The target is Antitoxin, from Lacticaseibacillus.

Target sequence: MDATSYSNFRQHLKDYMKRVNEDATPLLVTSKDPEDTIVVMSKRDFDANEETMYLLNNPELMARIKEGDAQVAAGKTKEHDLLTDFDDE

Starting minibinder, the first template: SKEIEELKKEIKEFAKEDGDVLVMPLKGSENSKEALKAFLMVFMIEVRKFKKEKLDEKEKESILNEMKELSKIVGFTDLSEEELEKLFDEFAS

Modelled complex:
């Protein structure tokens, strides 16, 4: 998977869109703010694979991924909550 | 965010000539389902290309490593190598 910056992507937008559509290769576009990081992909490739995206609606798969996230967050949150909630003062 | 919305507007100006693209955010607590969707879609597209082009084990390892790095950007718990291989086989079947 290729990667580029926001500014480089915008400067060469037509070329990147052509590459994404012709090569069927998703493109990672990074930002200084990681919350703005995106993936760009061909709409045609997305639509062709959307039928298989029933995995996203699969409750067993979603539960396994969410259980992993909850376990890590709970571990860190519990450690921080213990330090914060115990106000030794 | 505003930058993502501005980018989407710029993309639409070129979409008629070069074909449309989708922009999918990978982070943000409000985007957790969309981020998972983007992750799975990237993985599925790369695995289907792998199968269609009959790529070798080095390319499979490259895909698995890229997806492991992408999972860290998305903010999942680290998917194990075994879990990533199961997803690979699912998408390749």
């Amino acid at each position: 998977m290729d990667a580029t910056s926001y500014s480089n992507f915008r400067q060469h937008l037509k070329d990147y869109m052509k590459r994404v559509n012709e090569d069927a290769t998703p493109l990672l576009v990074t930002s200084k703010d990681p919350e703005d990081t995106i993936v760009v992909m061909s709409k045609r490739d997305f639509d062709a694979n959307e039928e298989t995206m029933y995995l996203l609606n699969n409750p067993e798969l979603m539960a396994r991924i969410k259980e992993g996230d909850a376990q890590v967050a709970a571990g860190k949150t519990k450690e921080h909550d213990l330090l914060t909630d115990f106000d030794d003062e | 965010s505003k930058e993502i919305e501005e980018l989407k507007k710029e993309i639409k100006e070129f979409a008629k000539e070069d074909g449309d693209v989708l922009v999918m955010p990978l982070k943000g607590s409000e985007n957790s389902k969309e981020a998972l969707k983007a992750f799975l879609m990237v993985f599925m597209i790369e695995v289907r290309k792998f199968k269609k082009e009959k790529l070798d084990e080095k390319e499979k390892e490259s895909i698995l490593n890229e997806m492991k790095e992408l999972s860290k950007i998305v903010g999942f718990t680290d998917l194990s190598e075994e879990e990533l291989e199961k997803l690979f086989d699912e998408f390749a079947s």

Every structure and every effect on binding described here is computed, and none has been tested in the lab.

What happens with V23T + V42R + I73V? In the template, V23 sits on the binder's first strand and packs on the target's I38. V42, on helix 2, packs on the target's M1, P26 and V39, while I73, on helix 3, only grazes L28 and T37.

Prediction: the triple substitution is predicted to impair binding severely, so the template stays as it is. The model no longer settles on a reliable binding mode, which leaves no new contacts to interpret. A likely contributor is R42, which puts a charge where a hydrophobic side chain met mostly hydrophobic neighbors, but the three changes cannot be separated.

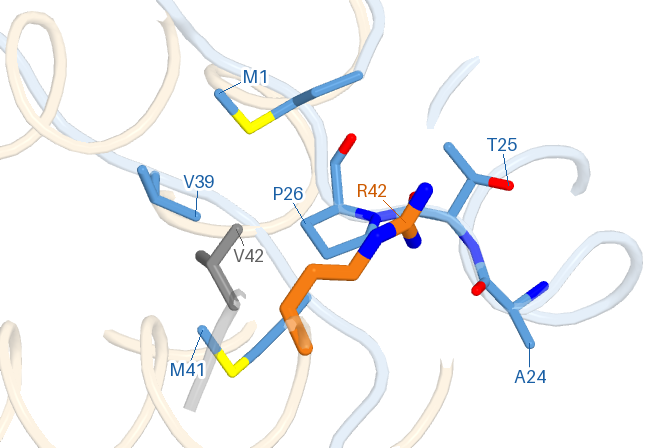
V42R laid onto the starting design's pose, with the old side chain gray, the new one orange, and target residues including M1, P26 and V39 blue. In every panel, a dashed line is a polar contact in that particular model; the text follows the consensus of the predictions, so the two can differ.

What does L22M do on the same strand? L22 pairs with the target's M41 through a backbone-to-backbone hydrogen bond, and its side chain packs on the target's K43 and F46.

Prediction: L22M is predicted to bind better, and it becomes the new template. M22 keeps the same backbone pairing and the same two packing partners, and nearby L7 now also packs on the target's L13. Methionine's longer, flexible side chain may suit this surface better, though the listed contacts hardly explain the gain.

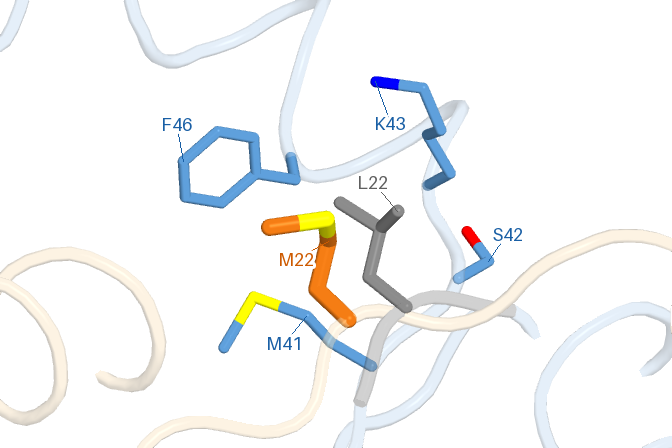
L22M beside the target's M41, K43 and F46.

Can three conservative trims be made together, as I11V + D20E + L36I? On helix 1, I11 packs on the target's L13 and M17. D20, in the loop before the first strand, pairs with K43 through the backbone and packs on it. L36, on helix 2, packs on L56, M62 and I65.

Prediction: the combination is predicted to be harmless but no better, so the template is kept. V11 holds M17 and lets go of L13, E20 keeps its contacts with K43, and I36 keeps all three partners. Each substitution preserves the character of the side chain, hydrophobic or acidic, which probably explains the small effect.

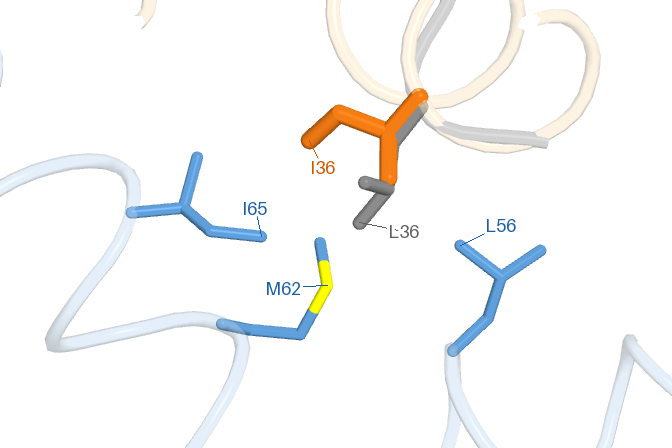
L36I near the target's L56, M62 and I65, with the old binder laid onto the new pose.

How much does a salt bridge at the edge matter? E83T tests one on helix 4, where E83 packs on the target's R64 and pairs with its positive charge.

Prediction: E83T scores about level with the template, which does not change. T83 only brushes R64 and D69, and the salt bridge is gone because threonine carries no charge. This charge pair seems to contribute little to the predicted binding.

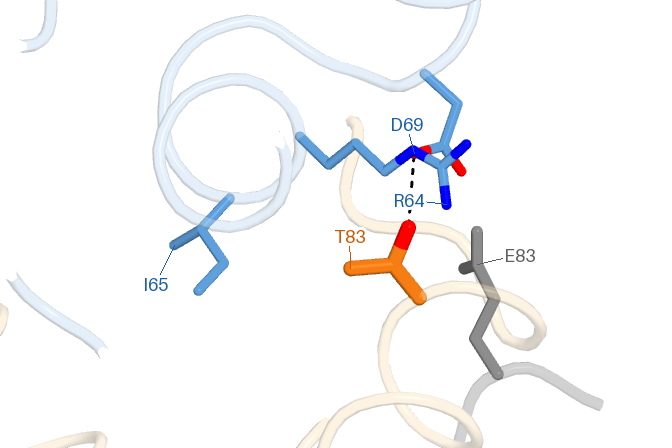
E83T facing the target's R64 and D69.

What if the charge pattern on helix 1 changes, with E3K + D18A + F50W? E3 makes a backbone hydrogen bond to the target's Y6, but its negative side chain lies close to the target's D36. D18 packs on K14 and makes a backbone hydrogen bond to N21. F50, on helix 2, has no steady contact with the target.

Prediction: the trio is superior by the score, and it is carried forward as the new template. K3 keeps the bond to Y6 and now packs on both Y6 and D36, while A18 packs on M17 and K18 and keeps its bond to N21. W50 still has no steady contact. Replacing a like-charge encounter at D36 with an opposite-charge one is a plausible part of the gain, but the step does not isolate it.

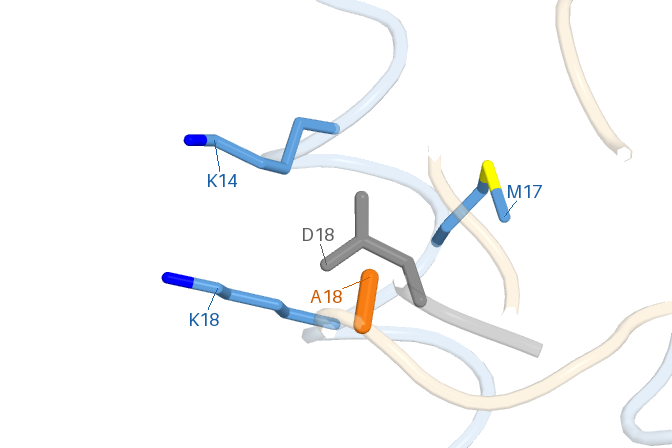
D18A near the target's K14, M17 and K18.

Is there room for larger or more flexible side chains in G19A + L26F + L36M? G19, in a loop, makes a backbone hydrogen bond to the target's N21. L26, in the loop after the first strand, pairs with T37 through the backbone and packs on I38 and V39. L36 packs on L56, L61, M62 and I65.

Prediction: this set is predicted to be very harmful, and the template stands. F26 keeps the T37 pairing and packs on L28, T37, I38 and V39, yet A19 and M36 have no steady contact and the whole binder shifts. E17 also loses its salt bridge with the target's K14. The loss of L36's hydrophobic packing probably hurts, although blame cannot be assigned to one change.

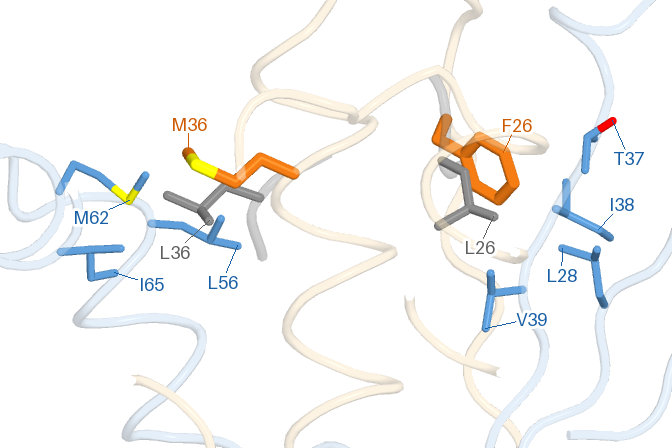
L26F and L36M near target residues including T37, I38, V39, L56, M62 and I65.

Does the branching of a side chain matter at the periphery? L79I is made in a loop where L79 only grazes the target's R64.

Prediction: L79I is predicted to be harmless, with no gain, so the template remains. I79 lightly touches L61 and R64. Elsewhere V74 begins to pack on I65, while S32 loses a hydrogen bond to D69. Swapping one hydrophobic residue for another of the same size at a lightly used site would be expected to change little.

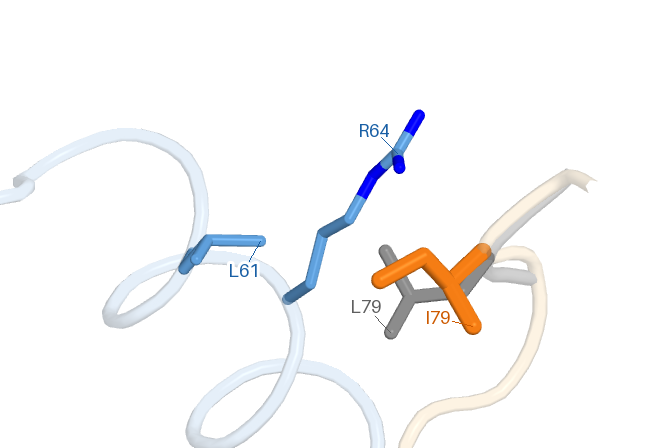
L79I near the target's L61 and R64.

Can an aromatic ring replace a flexible side chain in M24F? M24, on the first strand, pairs with the target's V39 through the backbone and packs on the target's M41 and F46.

Prediction: binding is predicted to be essentially unchanged, and the template is retained. F24 keeps the pairing and both packing partners. Some contacts shift on helix 2, including the loss of K37's salt bridge with the target's E50. Both side chains are large and hydrophobic, which likely accounts for the tolerance.

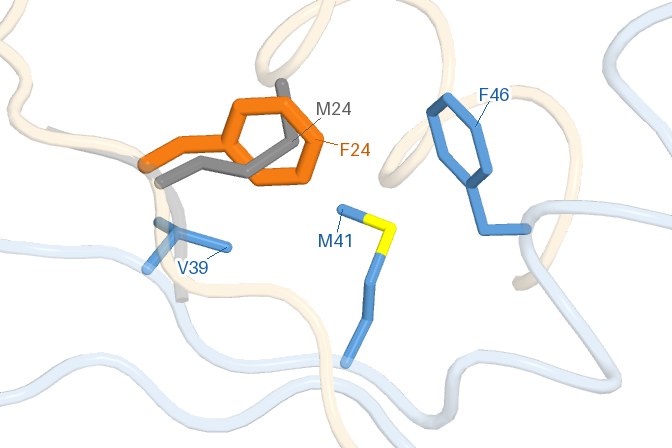
M24F against the target's V39, M41 and F46.

What do three swaps of charged residues do, as D20E + K52R + E82K? D20 makes backbone hydrogen bonds to the target's N21 and K43 and packs on K43. K52, on helix 2, and E82, on helix 4, have no steady contact.

Prediction: the set is on a par with the template, which is not replaced. E20 keeps every one of D20's contacts, R52 just grazes A24, and K82 still touches nothing steadily. Acid replaces acid at the only one of these positions in firm contact, so a small effect is reasonable.

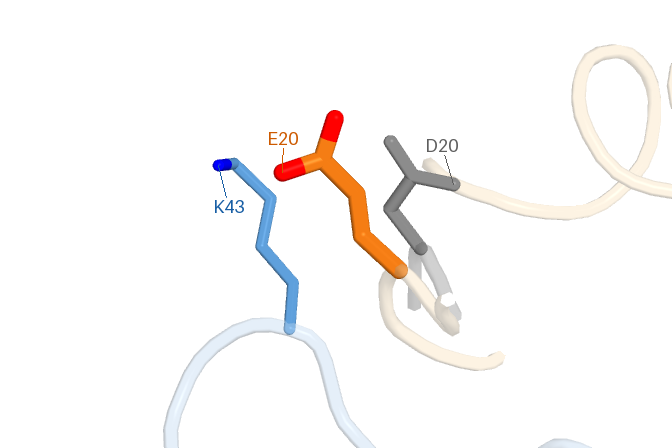
D20E next to the target's K43.

How much side chain does the middle of helix 1 need? The substitution is F14A + D20E + G28P. F14 packs on the target's L13, K14 and M17, D20 contacts N21 and K43 as before, and loop residue G28 has no steady contact.

Prediction: the combination is predicted to be neutral, leaving the template in place. A14 still packs on the same three residues despite being much smaller. E20 keeps K43 but loses the backbone bond to N21, and P28 makes no steady contact. New contacts nearby, such as a salt bridge between E17 and the target's K18, may offset what is lost.

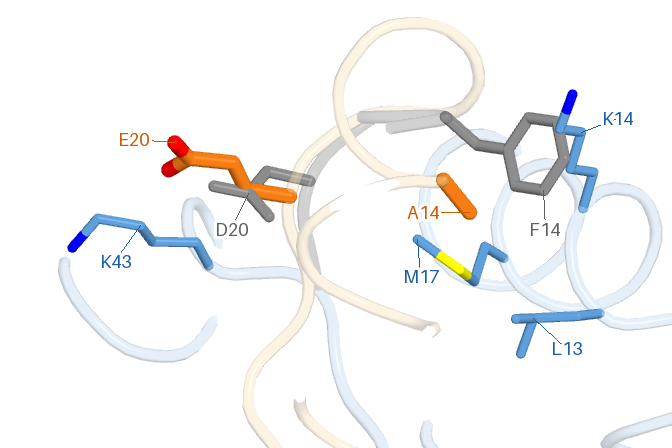
F14A and D20E near the target's L13, K14, M17 and K43.

Can helix 4 trade polar contacts for a hydrophobic one, in A15S + E83T + E90F? A15, on helix 1, only grazes the target's M17. E83 forms a salt bridge with R64, and E90 makes a hydrogen bond to Y54.

Prediction: no real change is predicted, and the template holds. S15 still grazes M17, T83 merely touches R64, and F90 packs on L55 in place of the bond to Y54. An aromatic side chain next to a leucine is a reasonable exchange for the lost polar contact.

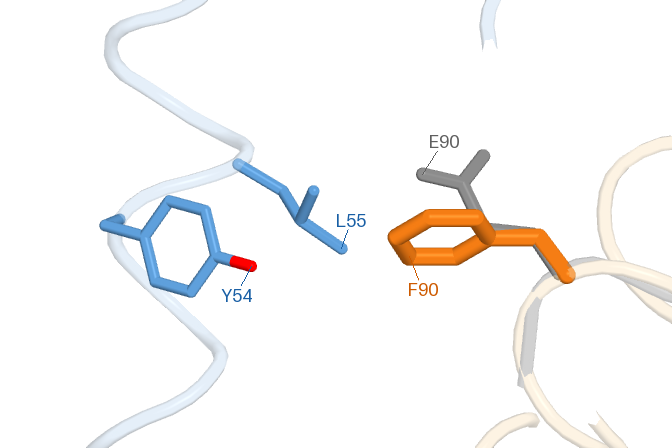
E90F near the target's Y54 and L55, with the old binder laid onto the new pose.

Will a polar side chain do at position 26? L26Q replaces the leucine that pairs with T37 through the backbone and packs on I38 and V39.

Prediction: L26Q is predicted to impair binding, so it is not carried forward. The Q26 side chain bonds to the backbone of T37 and packs on T37 and I38, but the backbone-to-backbone pairing and the packing on V39 are lost. A polar amide is probably a poorer match for this hydrophobic patch.

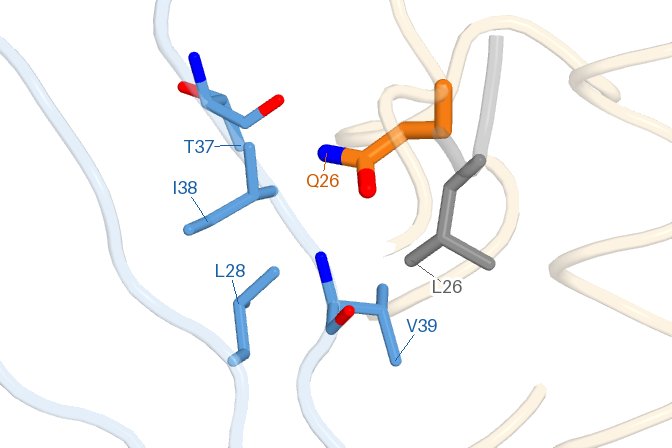
L26Q near the target's L28, T37, I38 and V39.

Does a ring that can also hydrogen bond do the job there? L26H is made at the same leucine, with the same T37, I38 and V39 contacts at stake.

Prediction: L26H is inferior by the score, and the template is unchanged. H26 keeps the backbone pairing with T37, packs on T37, and its side chain bonds to the backbone of P34. Packing on I38 and V39 disappears, and the new polar contact does not seem to compensate.

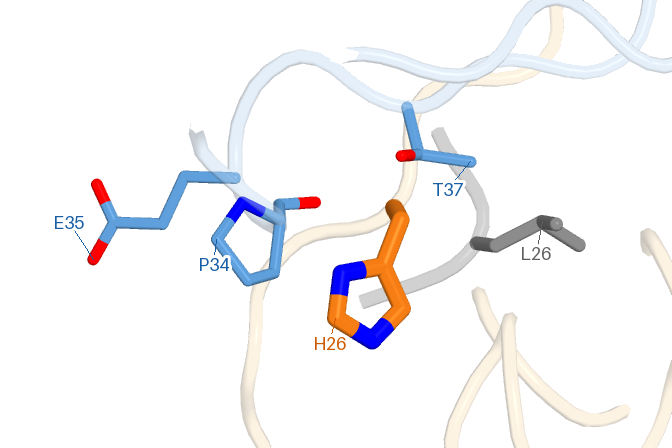
L26H near the target's P34, E35 and T37, with the old binder laid onto the new pose.

What follows from V21R + R48A + D78G? V21, on the first strand, packs on the target's M17, V40 and M41. R48, on helix 2, hydrogen bonds to N49 and T52 and packs on N49. D78, in a loop, makes a backbone hydrogen bond to R64.

Prediction: binding is predicted to be far worse, and the template survives. No dependable pose emerges, so the new contacts cannot be read. Placing a positive charge at V21's hydrophobic site is a likely problem, but losing R48's polar contacts could matter as well.

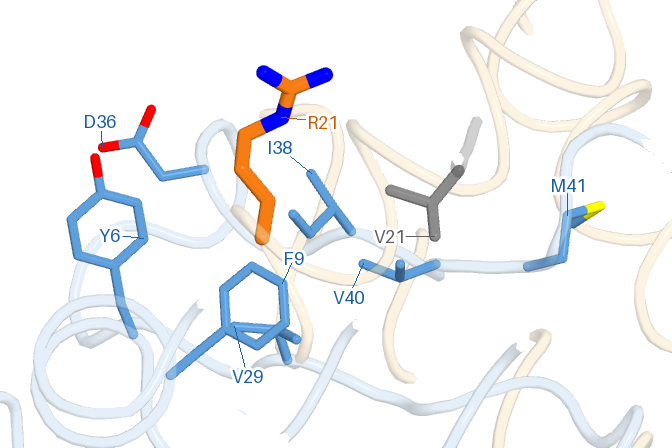
V21R laid onto the template's pose, near target residues including V40 and M41.

Can helix 2 accept L40I + M44N, with K72M added on helix 3? L40 packs on the target's M53, L55 and L61, M44 packs on N49 and M53, and K72 packs on L82.

Prediction: the trio is predicted to bind worse, so the template is kept. I40 packs on M53, L55 and L56, N44 packs on N49 and L55, and M72 has no steady contact. L36 also loses its packing on L56 and M62. Polar N44 may weaken a largely hydrophobic face, though the changes are not separated.

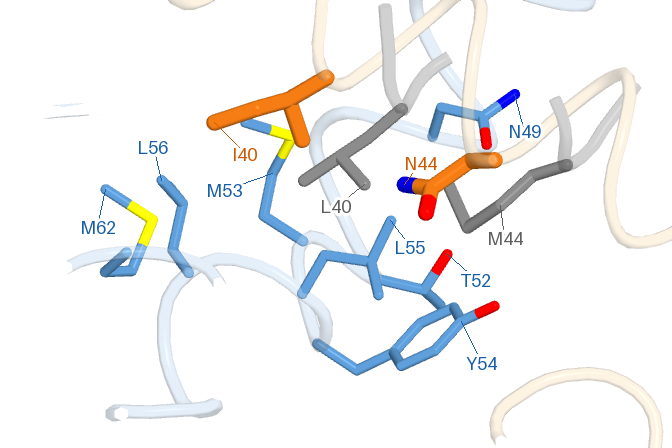
L40I and M44N near target residues including N49, M53, L55 and L56.

What if hydrophobic and charged residues trade places on helix 1, as K3I + L7K + L70V? K3 packs on the target's Y6 and D36 and has a backbone bond to Y6. L7 packs on F9 and R10, and L70, on helix 3, packs on M1.

Prediction: this step is predicted to be strongly harmful, and the template stays. I3 packs only on D36, K7 packs on Y6 and bonds to S31, and V70 barely reaches M1. E17 also loses its salt bridge with K14. A lysine near the target's positively charged R10 and an uncharged residue beside D36 both look unfavorable, but their shares are unknown.

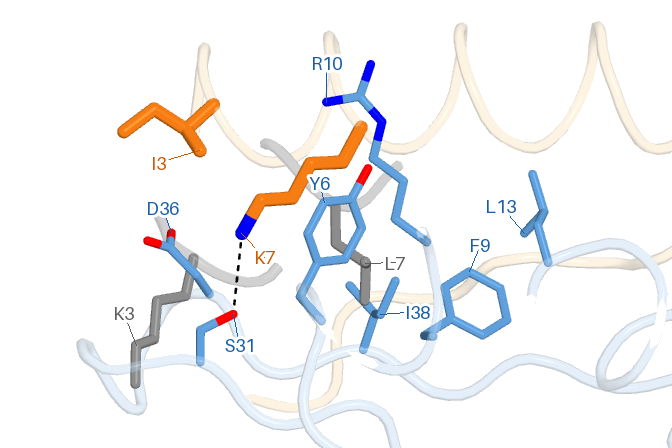
K3I and L7K near target residues including Y6, F9, R10, S31 and D36.

Can the strand take a longer side chain at V23M? V23 packs on the target's I38.

Prediction: V23M is predicted to be harmless without being helpful, so the template is final. M23 still packs on I38, while E90 loses its hydrogen bond to Y54. One hydrophobic side chain stands in for another, which fits the flat result.

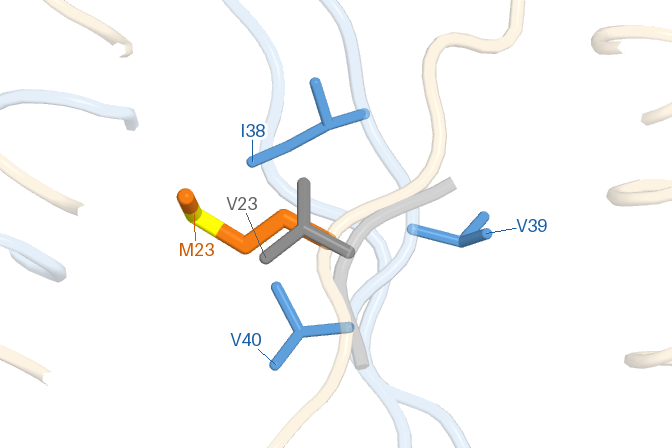
V23M near the target's I38, V39 and V40.

The best design overall is therefore the template set by E3K + D18A + F50W on top of L22M, and it is predicted to bind far better than the starting design.

Final sequence: SKKIEELKKEIKEFAKEAGDVMVMPLKGSENSKEALKAFLMVFMIEVRKWKKEKLDEKEKESILNEMKELSKIVGFTDLSEEELEKLFDEFAS

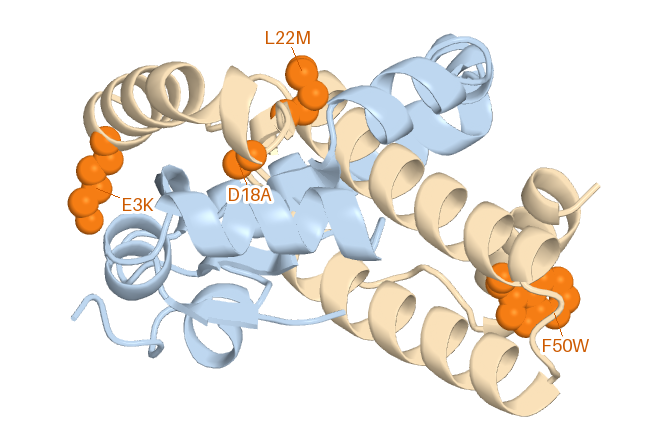
The whole final complex, with the target pale blue, the binder pale orange, and the side chains that differ from the start shown as orange spheres.

What does this target want from a binder? The predictions favor a hydrophobic first strand that pairs with the target's own strand. Position 22 gains from methionine, position 23 accepts valine or methionine, and position 24 accepts methionine or phenylalanine. Position 26 is best kept as leucine: glutamine and histidine each score worse alone, and phenylalanine fails in a group.

On helix 2, L36, L40 and V42 cover hydrophobic parts of the target. Isoleucine passes at 36, but the groups containing methionine at 36, asparagine at 44 or arginine at 42 all do worse, so hydrophobic side chains that keep their packing look safest there.

On helix 1, the predictions favor lysine at position 3, near D36, and leucine at position 7, near R10, though both lessons come from combined changes. An acid at position 20 suits K43, and aspartate and glutamate seem interchangeable. The salt bridge from E83 to R64 looks dispensable. Above all, avoid putting charge into the hydrophobic core: both groups that placed arginine there, at 21 or 42, lost a dependable pose.